The starting design was a 116-residue nanobody directed at a SPOR domain-containing protein from Brevundimonas. All structures and binding changes described here were computed by a model, and none was measured.

Target sequence: PAREPARTAARAPAGRWAVQVGAFRDEKVANDWLTELNRRFRTQFAAAERNVQTAGDWYRSRFTGLTETGAKSACEALAERRVTCMVIGPD

Starting nanobody: QVQLVESGGGLVQPRGSLRLSCAASGFTLSSNEVSWYRQAPGKEREMVSTIVTGLGYTNYSDSVKGRFTISRDNAKNTVYLHMNSLKPEDTAVYYCNAGFFPDMPWGQGTQVTVSS

Computed backbone of the complex, before any changes:
């Protein structure tokens, strides 16, 4: 059939890789940064989920649900614009 | 090899000026919250100023508002603290810090001494 409900292999998040793109003491700021980067790097993050990891006094801004290749290429794109980016593997 | 290095401190007369530098190596500083702290002898370390790069947000403690300015140079991977109208009570070791990596230690800091 030509239609599958809400799922195709090409559109699903393909992996368990992530990138961390910032760390802030304020959760709203951590989310605002993700919104800004999602706007500026739409190709890299269109299929990613946005997540804020809480660790003590810090809120770490992350894009999750990426493939290995997607995470690495996203960090390369961010590095060209001097934006902090760290690839996070599934383990 | 991930570290922040403070520099630019020195001895200065009252009402003088200094520019401190916080240079990052091993990671890109520009998309992080970076804060300057200071610690005078016998006192607890206190926050002086913070910059949230990428979003353009800055903040200052009441004791330094109007006298200090925090800024950044992305090409040099460095955050600056421009200190004007310095007073003896600004004498302290100044440190910078960011929370991107959970185990980043405090640097050695840079000494600022304001005397007449």

Residues are numbered sequentially along each chain, without an antibody numbering scheme. The binder's CDR1 lay along the target's Arg82–Thr84 loop, with Glu33 hydrogen-bonded to the backbone of target Ala23 and Arg25. In CDR2, Val52 and Leu55 met a target helix at Val29 and Trp33. CDR3 covered the target's strands, where the binder's Phe100 lay across Gln20–Ala23, Thr84 and Met86.

## Step 1: T53W

Neither the starting design nor the T53W variant was the clearly better predicted binder. This CDR2 position made no steady target contact as threonine or tryptophan, and the edit was not kept.

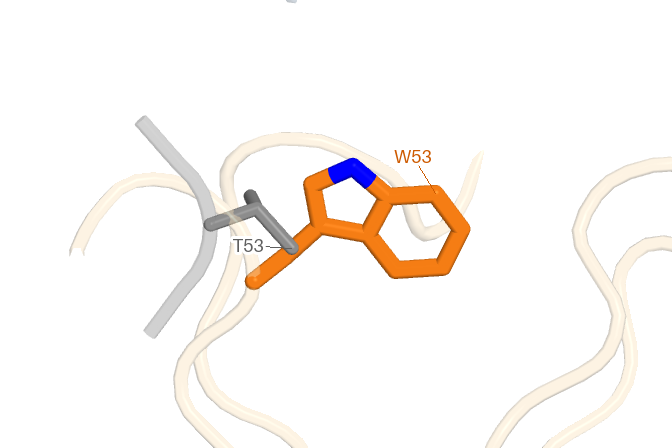
T53W, with no target residue near enough to draw; close-ups show old side chains in gray, new ones in orange and target residues in blue. Dashes in these pictures mark polar contacts in a single prediction; the text counts only contacts that most of the models share.

## Step 2: L29E/E33R/L55Y

L29E/E33R/L55Y probably impaired binding severely. The model could not place the variant reliably. The binder's Glu33 had rested against target Phe24 and Arg25, so an arginine there may have met charge repulsion, though the other edits could also have contributed.

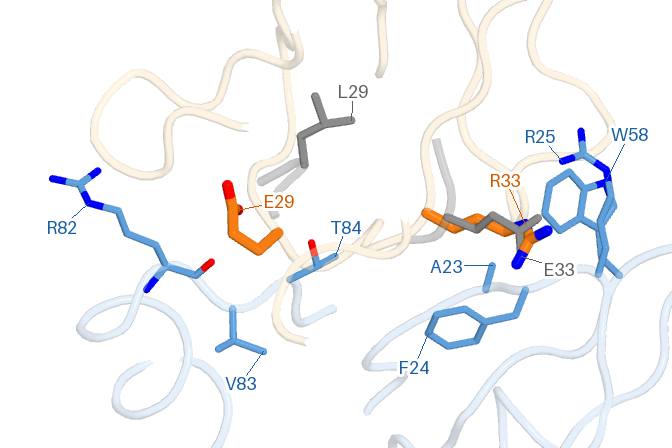
E33R and L29E, laid onto the earlier pose, with target Phe24, Arg25 and Thr84.

## Step 3: G99F

The binder was changed by G99F, and predicted binding fell. Gly99 in CDR3 had only grazed target Ala23, Trp58 and Arg60. The variant had no dependable pose, perhaps because a rigid ring did not fit that space.

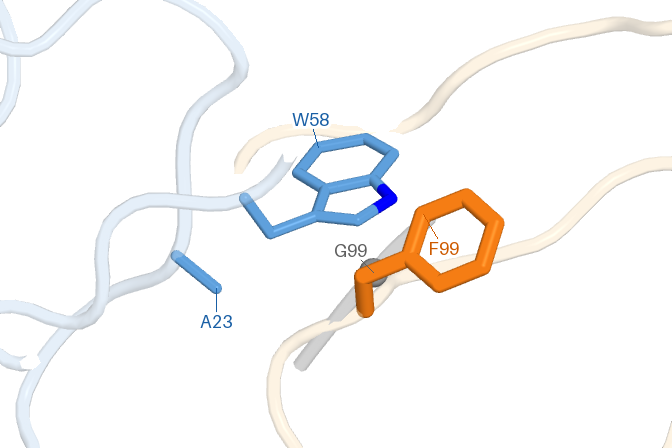
G99F beside target Ala23 and Trp58.

## Step 4: S30R/F100Y/F101L

S30R/F100Y/F101L was a predicted downgrade. It replaced a serine that hydrogen-bonded to the backbone of target Arg82 and both CDR3 phenylalanines that lay on target Met86. The pose became uncertain, and no single edit could be blamed.

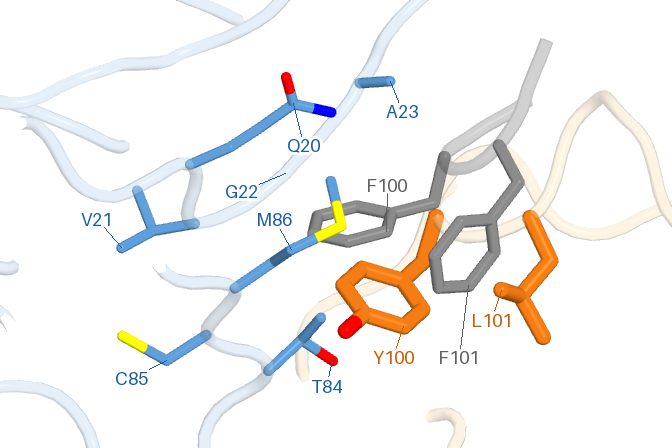
F100Y and F101L with target Gln20–Ala23 and Thr84–Met86.

## Step 5: N32T

Per the model, binding after N32T moved neither up nor down. The binder's Asn32 had hydrogen-bonded to target Thr84, whereas threonine only brushed target Ala23. That bond apparently mattered little, and asparagine stayed.

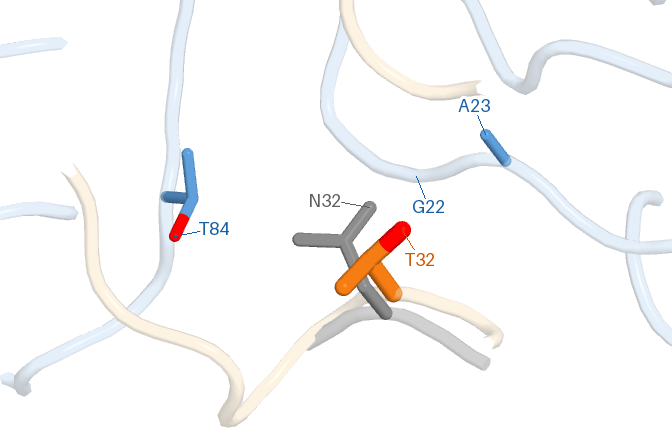
N32T near target Gly22, Ala23 and Thr84.

## Step 6: E33L/G99I/F100Y

The binder with E33L/G99I/F100Y was predicted to fall far short of the best design so far. No reliable pose emerged. The edits removed the binder's acid beside target Arg25, added bulk at position 99 and put a hydroxyl on the closely packed Phe100 ring; any of these might have been responsible.

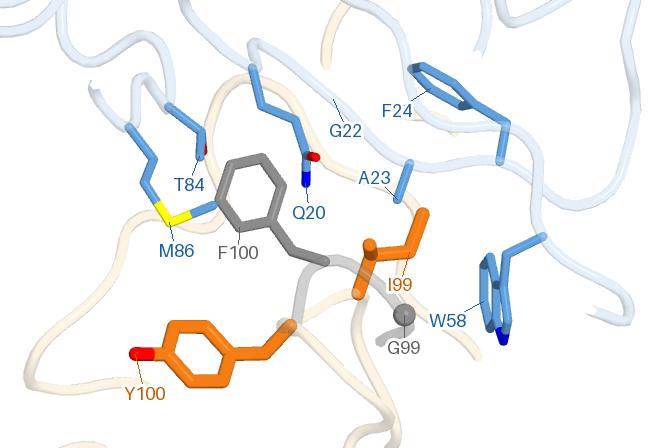
F100Y and G99I, laid onto the earlier pose, with target Gln20, Ala23, Trp58 and Met86.

## Step 7: S31F/G99W/F100S

Between S31F/G99W/F100S and the best design so far, the model strongly favored the latter. The binder's Ser31 had nestled against target Trp33 and Val83 and hydrogen-bonded to Thr84. Losing its hydroxyl and the Phe100 ring while crowding position 99 plausibly explained why the variant could not be placed with confidence.

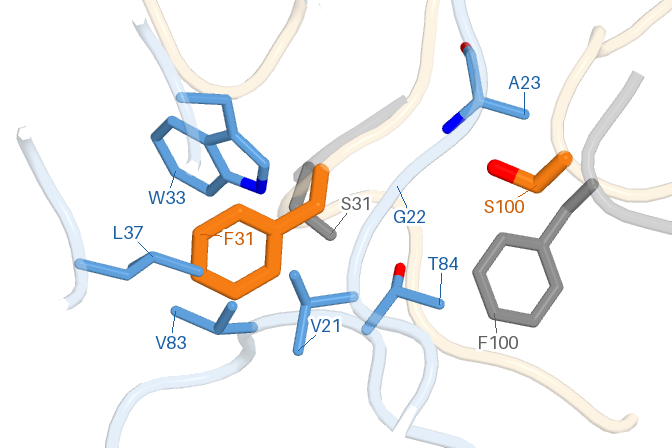
S31F and F100S, laid onto the earlier pose, with target Val21, Trp33, Val83 and Thr84.

## Step 8: F100V

F100V probably weakened binding. The variant's position on the target was uncertain. Valine is hydrophobic too, but was presumably too short to span the target surface from Gln20 to Met86 as phenylalanine had.

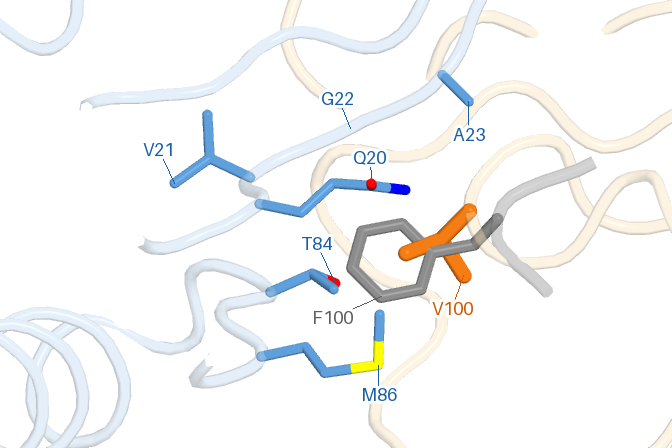
F100V over target Gln20–Ala23, Thr84 and Met86.

## Step 9: L55I

The binder received L55I, with no net effect on predicted binding. Both side chains leaned on target Trp33, suggesting that this helix contact accepted either branched shape. Leucine was retained.

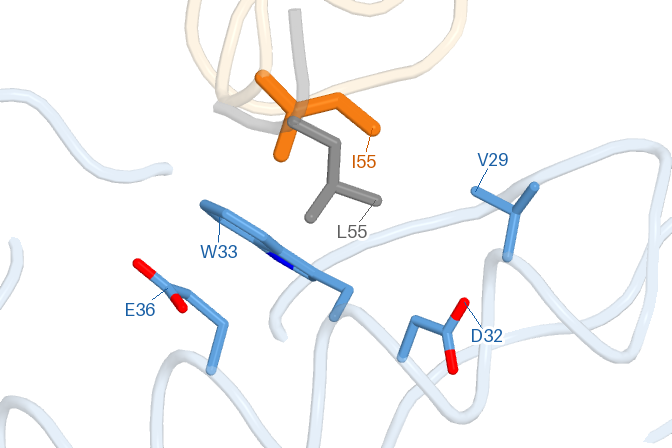
L55I beside target Val29, Asp32, Trp33 and Glu36.

## Step 10: G99W

G99W counted as a downgrade to modelled binding. Like phenylalanine in step 3, tryptophan left the pose unresolved, supporting the inference that large aromatics did not fit by target Ala23 and Trp58.

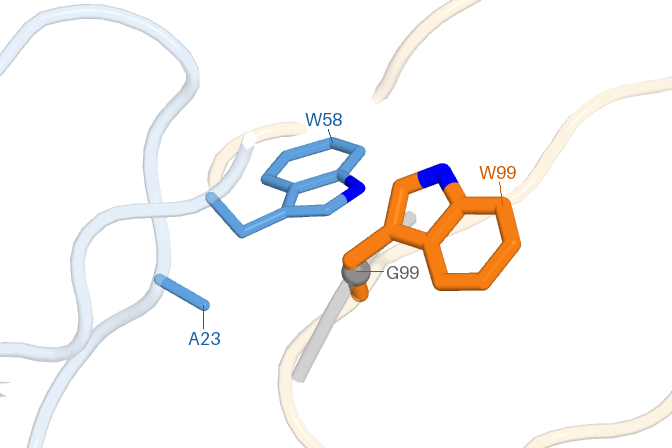
G99W next to target Ala23 and Trp58.

## Step 11: T28Y

After T28Y, computed binding moved upward. The binder's Thr28 had offered only a backbone hydrogen bond to target Thr84. Tyrosine kept it and also lay against target Arg82 and Val83, likely helping because a flat ring can cover arginine's long side chain. The binder's Phe100 meanwhile traded target Ala23 for Cys85. This variant became the best design so far.

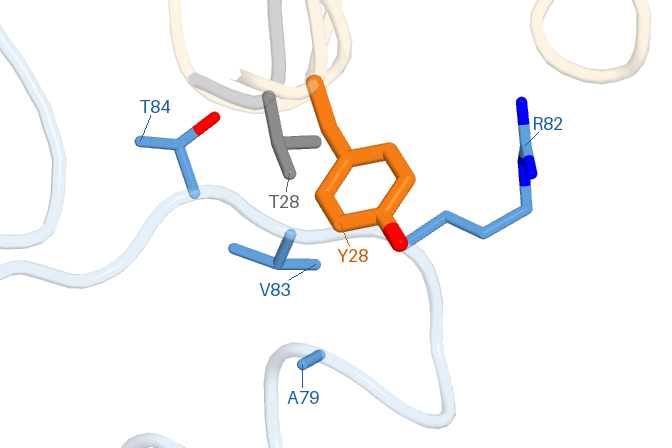
T28Y with target Ala79, Arg82, Val83 and Thr84.

## Step 12: S30M

The binder with S30M roughly matched the best design so far in predicted binding. A hydrogen bond to the backbone of target Arg82 gave way to packing on the same residue, seemingly an even exchange. Serine stayed.

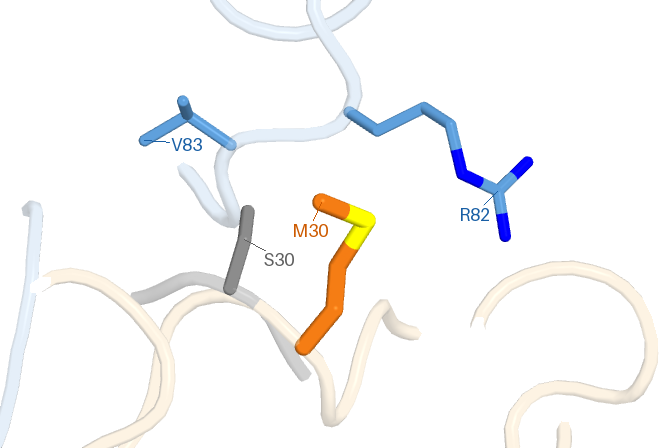
S30M beside target Arg82 and Val83.

## Step 13: G99I/P102F/M104E

Of G99I/P102F/M104E and the best design so far, the better predicted binder was the variant. Ile99 fitted against target Ala23, Phe24, Arg25 and Trp58, reaching surface that glycine had left mostly uncovered. Phe102 rested on target Arg60 and Met86, where proline had by then only skimmed Arg60. Glu104 formed a salt bridge with target Arg25 and lay against Trp58, whereas methionine had made no steady contact.

The binder's Phe101 also gained target Gln20, Thr84 and Cys85, while hydrogen bonds from binder Tyr37, Asn74 and Phe100 were lost. The added packing and charge pairing presumably outweighed those losses, though credit could not be divided. All three edits were carried forward. G99I had also appeared in step 6, so its companions or background evidently mattered.

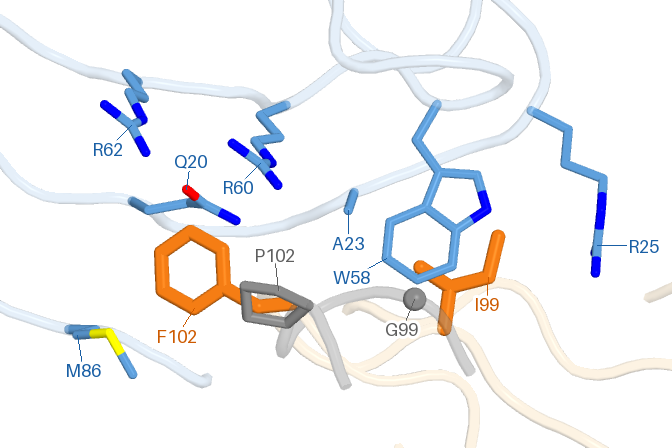
G99I and P102F among target Ala23, Arg25, Trp58, Arg60 and Met86.

## Step 14: Y28W/S31T/N32Y

Y28W/S31T/N32Y probably impaired binding. In the binder, Trp28 still met target Arg82, Thr31 kept Trp33 and a hydrogen bond to Thr84, and Tyr32 gained packing and a hydrogen bond there. However, position 31 lost its bond to the backbone of target Val21, and binder Phe100 came off Thr84. These mixed changes did not clearly explain the result.

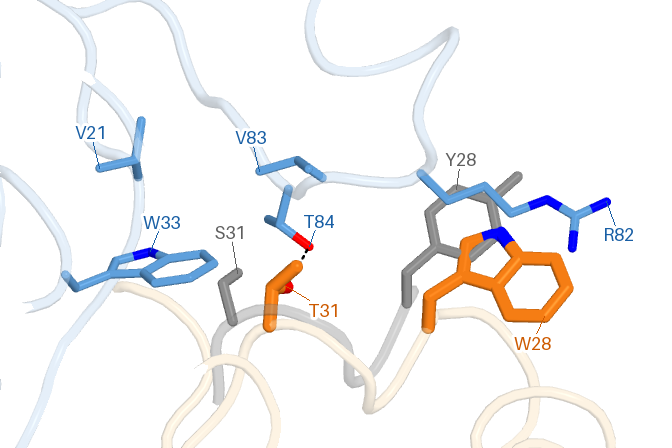
S31T and Y28W with target Val21, Trp33 and Arg82–Thr84.

## Step 15: F102V

The binder was changed by F102V, and a large predicted loss followed. Valine touched target Trp58 instead of Arg60 and Met86, and binder Glu104 lost its own contact with Trp58. This lone edit suggested that the ring's reach across the target's strands was important.

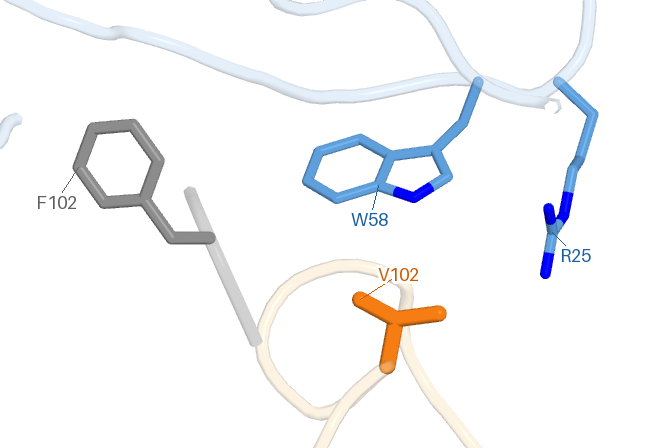
F102V, with the old binder laid onto the new pose, near target Arg25 and Trp58.

## Step 16: V52L/I99H/F100Y

V52L/I99H/F100Y was a major downgrade in the model, which found no trustworthy pose. The edits enlarged the binder's valine against target Phe24 and Val29 and put a polar ring into Ile99's snug site. F100Y had now featured in three losing variants, but never alone.

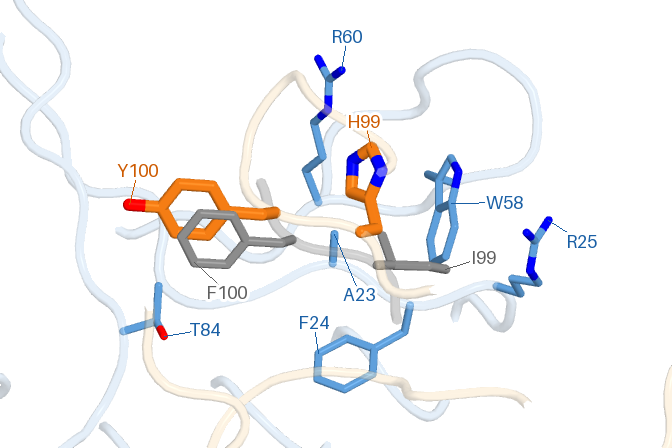
I99H and F100Y with target Ala23–Arg25, Trp58 and Thr84.

## Step 17: Y28T/I99Q/E104D

After Y28T/I99Q/E104D, modelled binding moved sharply downward. The pose was again unresolved. The edits undid step 11, made binder position 99 polar and shortened the acid that reached target Arg25, so each was a plausible cause.

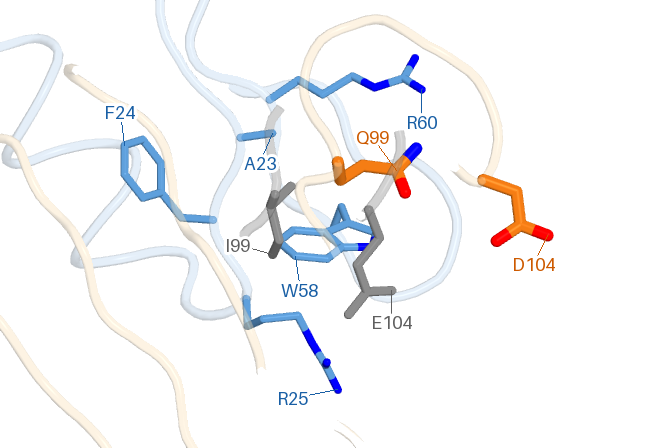
I99Q and E104D with target Phe24, Arg25, Trp58 and Arg60.

## Step 18: S31K

The binder with S31K was predicted to underperform the best design so far by a wide margin. Lysine lay on target Trp33 and Val83, but lost serine's hydrogen bonds to Val21 and Thr84 and brought a positive charge near target Arg40. New hydrogen bonds from binder Asn32 and Asn97 apparently could not compensate.

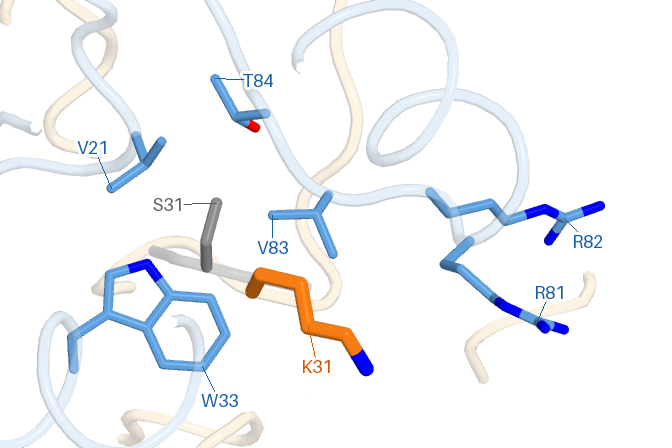
S31K among target Val21, Trp33, Val83 and Thr84.

## Step 19: N32L

Of the N32L variant and the best design so far, the model preferred the variant. The binder's Asn32 by now only grazed target Phe24 and Thr84. Leucine packed against Thr84, and binder Ser31 regained contact with target Val83. A medium-sized hydrophobic side chain seemed to fill this spot better, and the edit was kept.

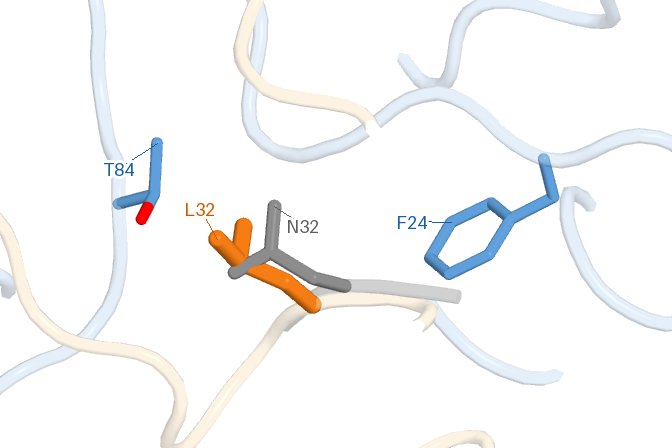
N32L beside target Phe24 and Thr84.

## Final design

The best design overall carried T28Y/N32L/G99I/P102F/M104E. Its predicted binding was far better than the starting design's, and its interface was modelled with confidence.

Final sequence: QVQLVESGGGLVQPRGSLRLSCAASGFYLSSLEVSWYRQAPGKEREMVSTIVTGLGYTNYSDSVKGRFTISRDNAKNTVYLHMNSLKPEDTAVYYCNAIFFFDEPWGQGTQVTVSS

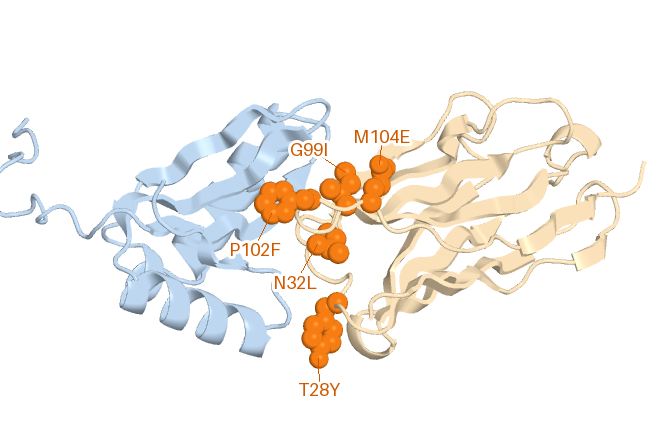
The final complex, with the target in pale blue, the binder in pale orange and side chains that differ from the start as orange spheres.

## What the target wants

In CDR1, the predictions favored tyrosine at 28 against target Arg82, a small hydrogen-bonding serine at 31 by Trp33 and Thr84, and leucine at 32 on Thr84. The binder's Glu33 stayed beside target Arg25, though it was never tested alone. In CDR2, Val52 and Leu55 supplied hydrophobic contact with the target helix.

In CDR3, they favored phenylalanine over valine at 100 and 102, which together with Phe101 covered target Thr84–Met86 and Arg60. The binder's Ile99 and Glu104, introduced together with Phe102, gave aliphatic packing by target Phe24 and Trp58 and an acid for Arg25.

The predictions argued against large aromatics at binder position 99, lysine at 31 and shrinking the rings at 100 or 102. Positive charge generally looked risky on this arginine-rich face, while the single substitutions tried at 30, 53 and 55 made little difference.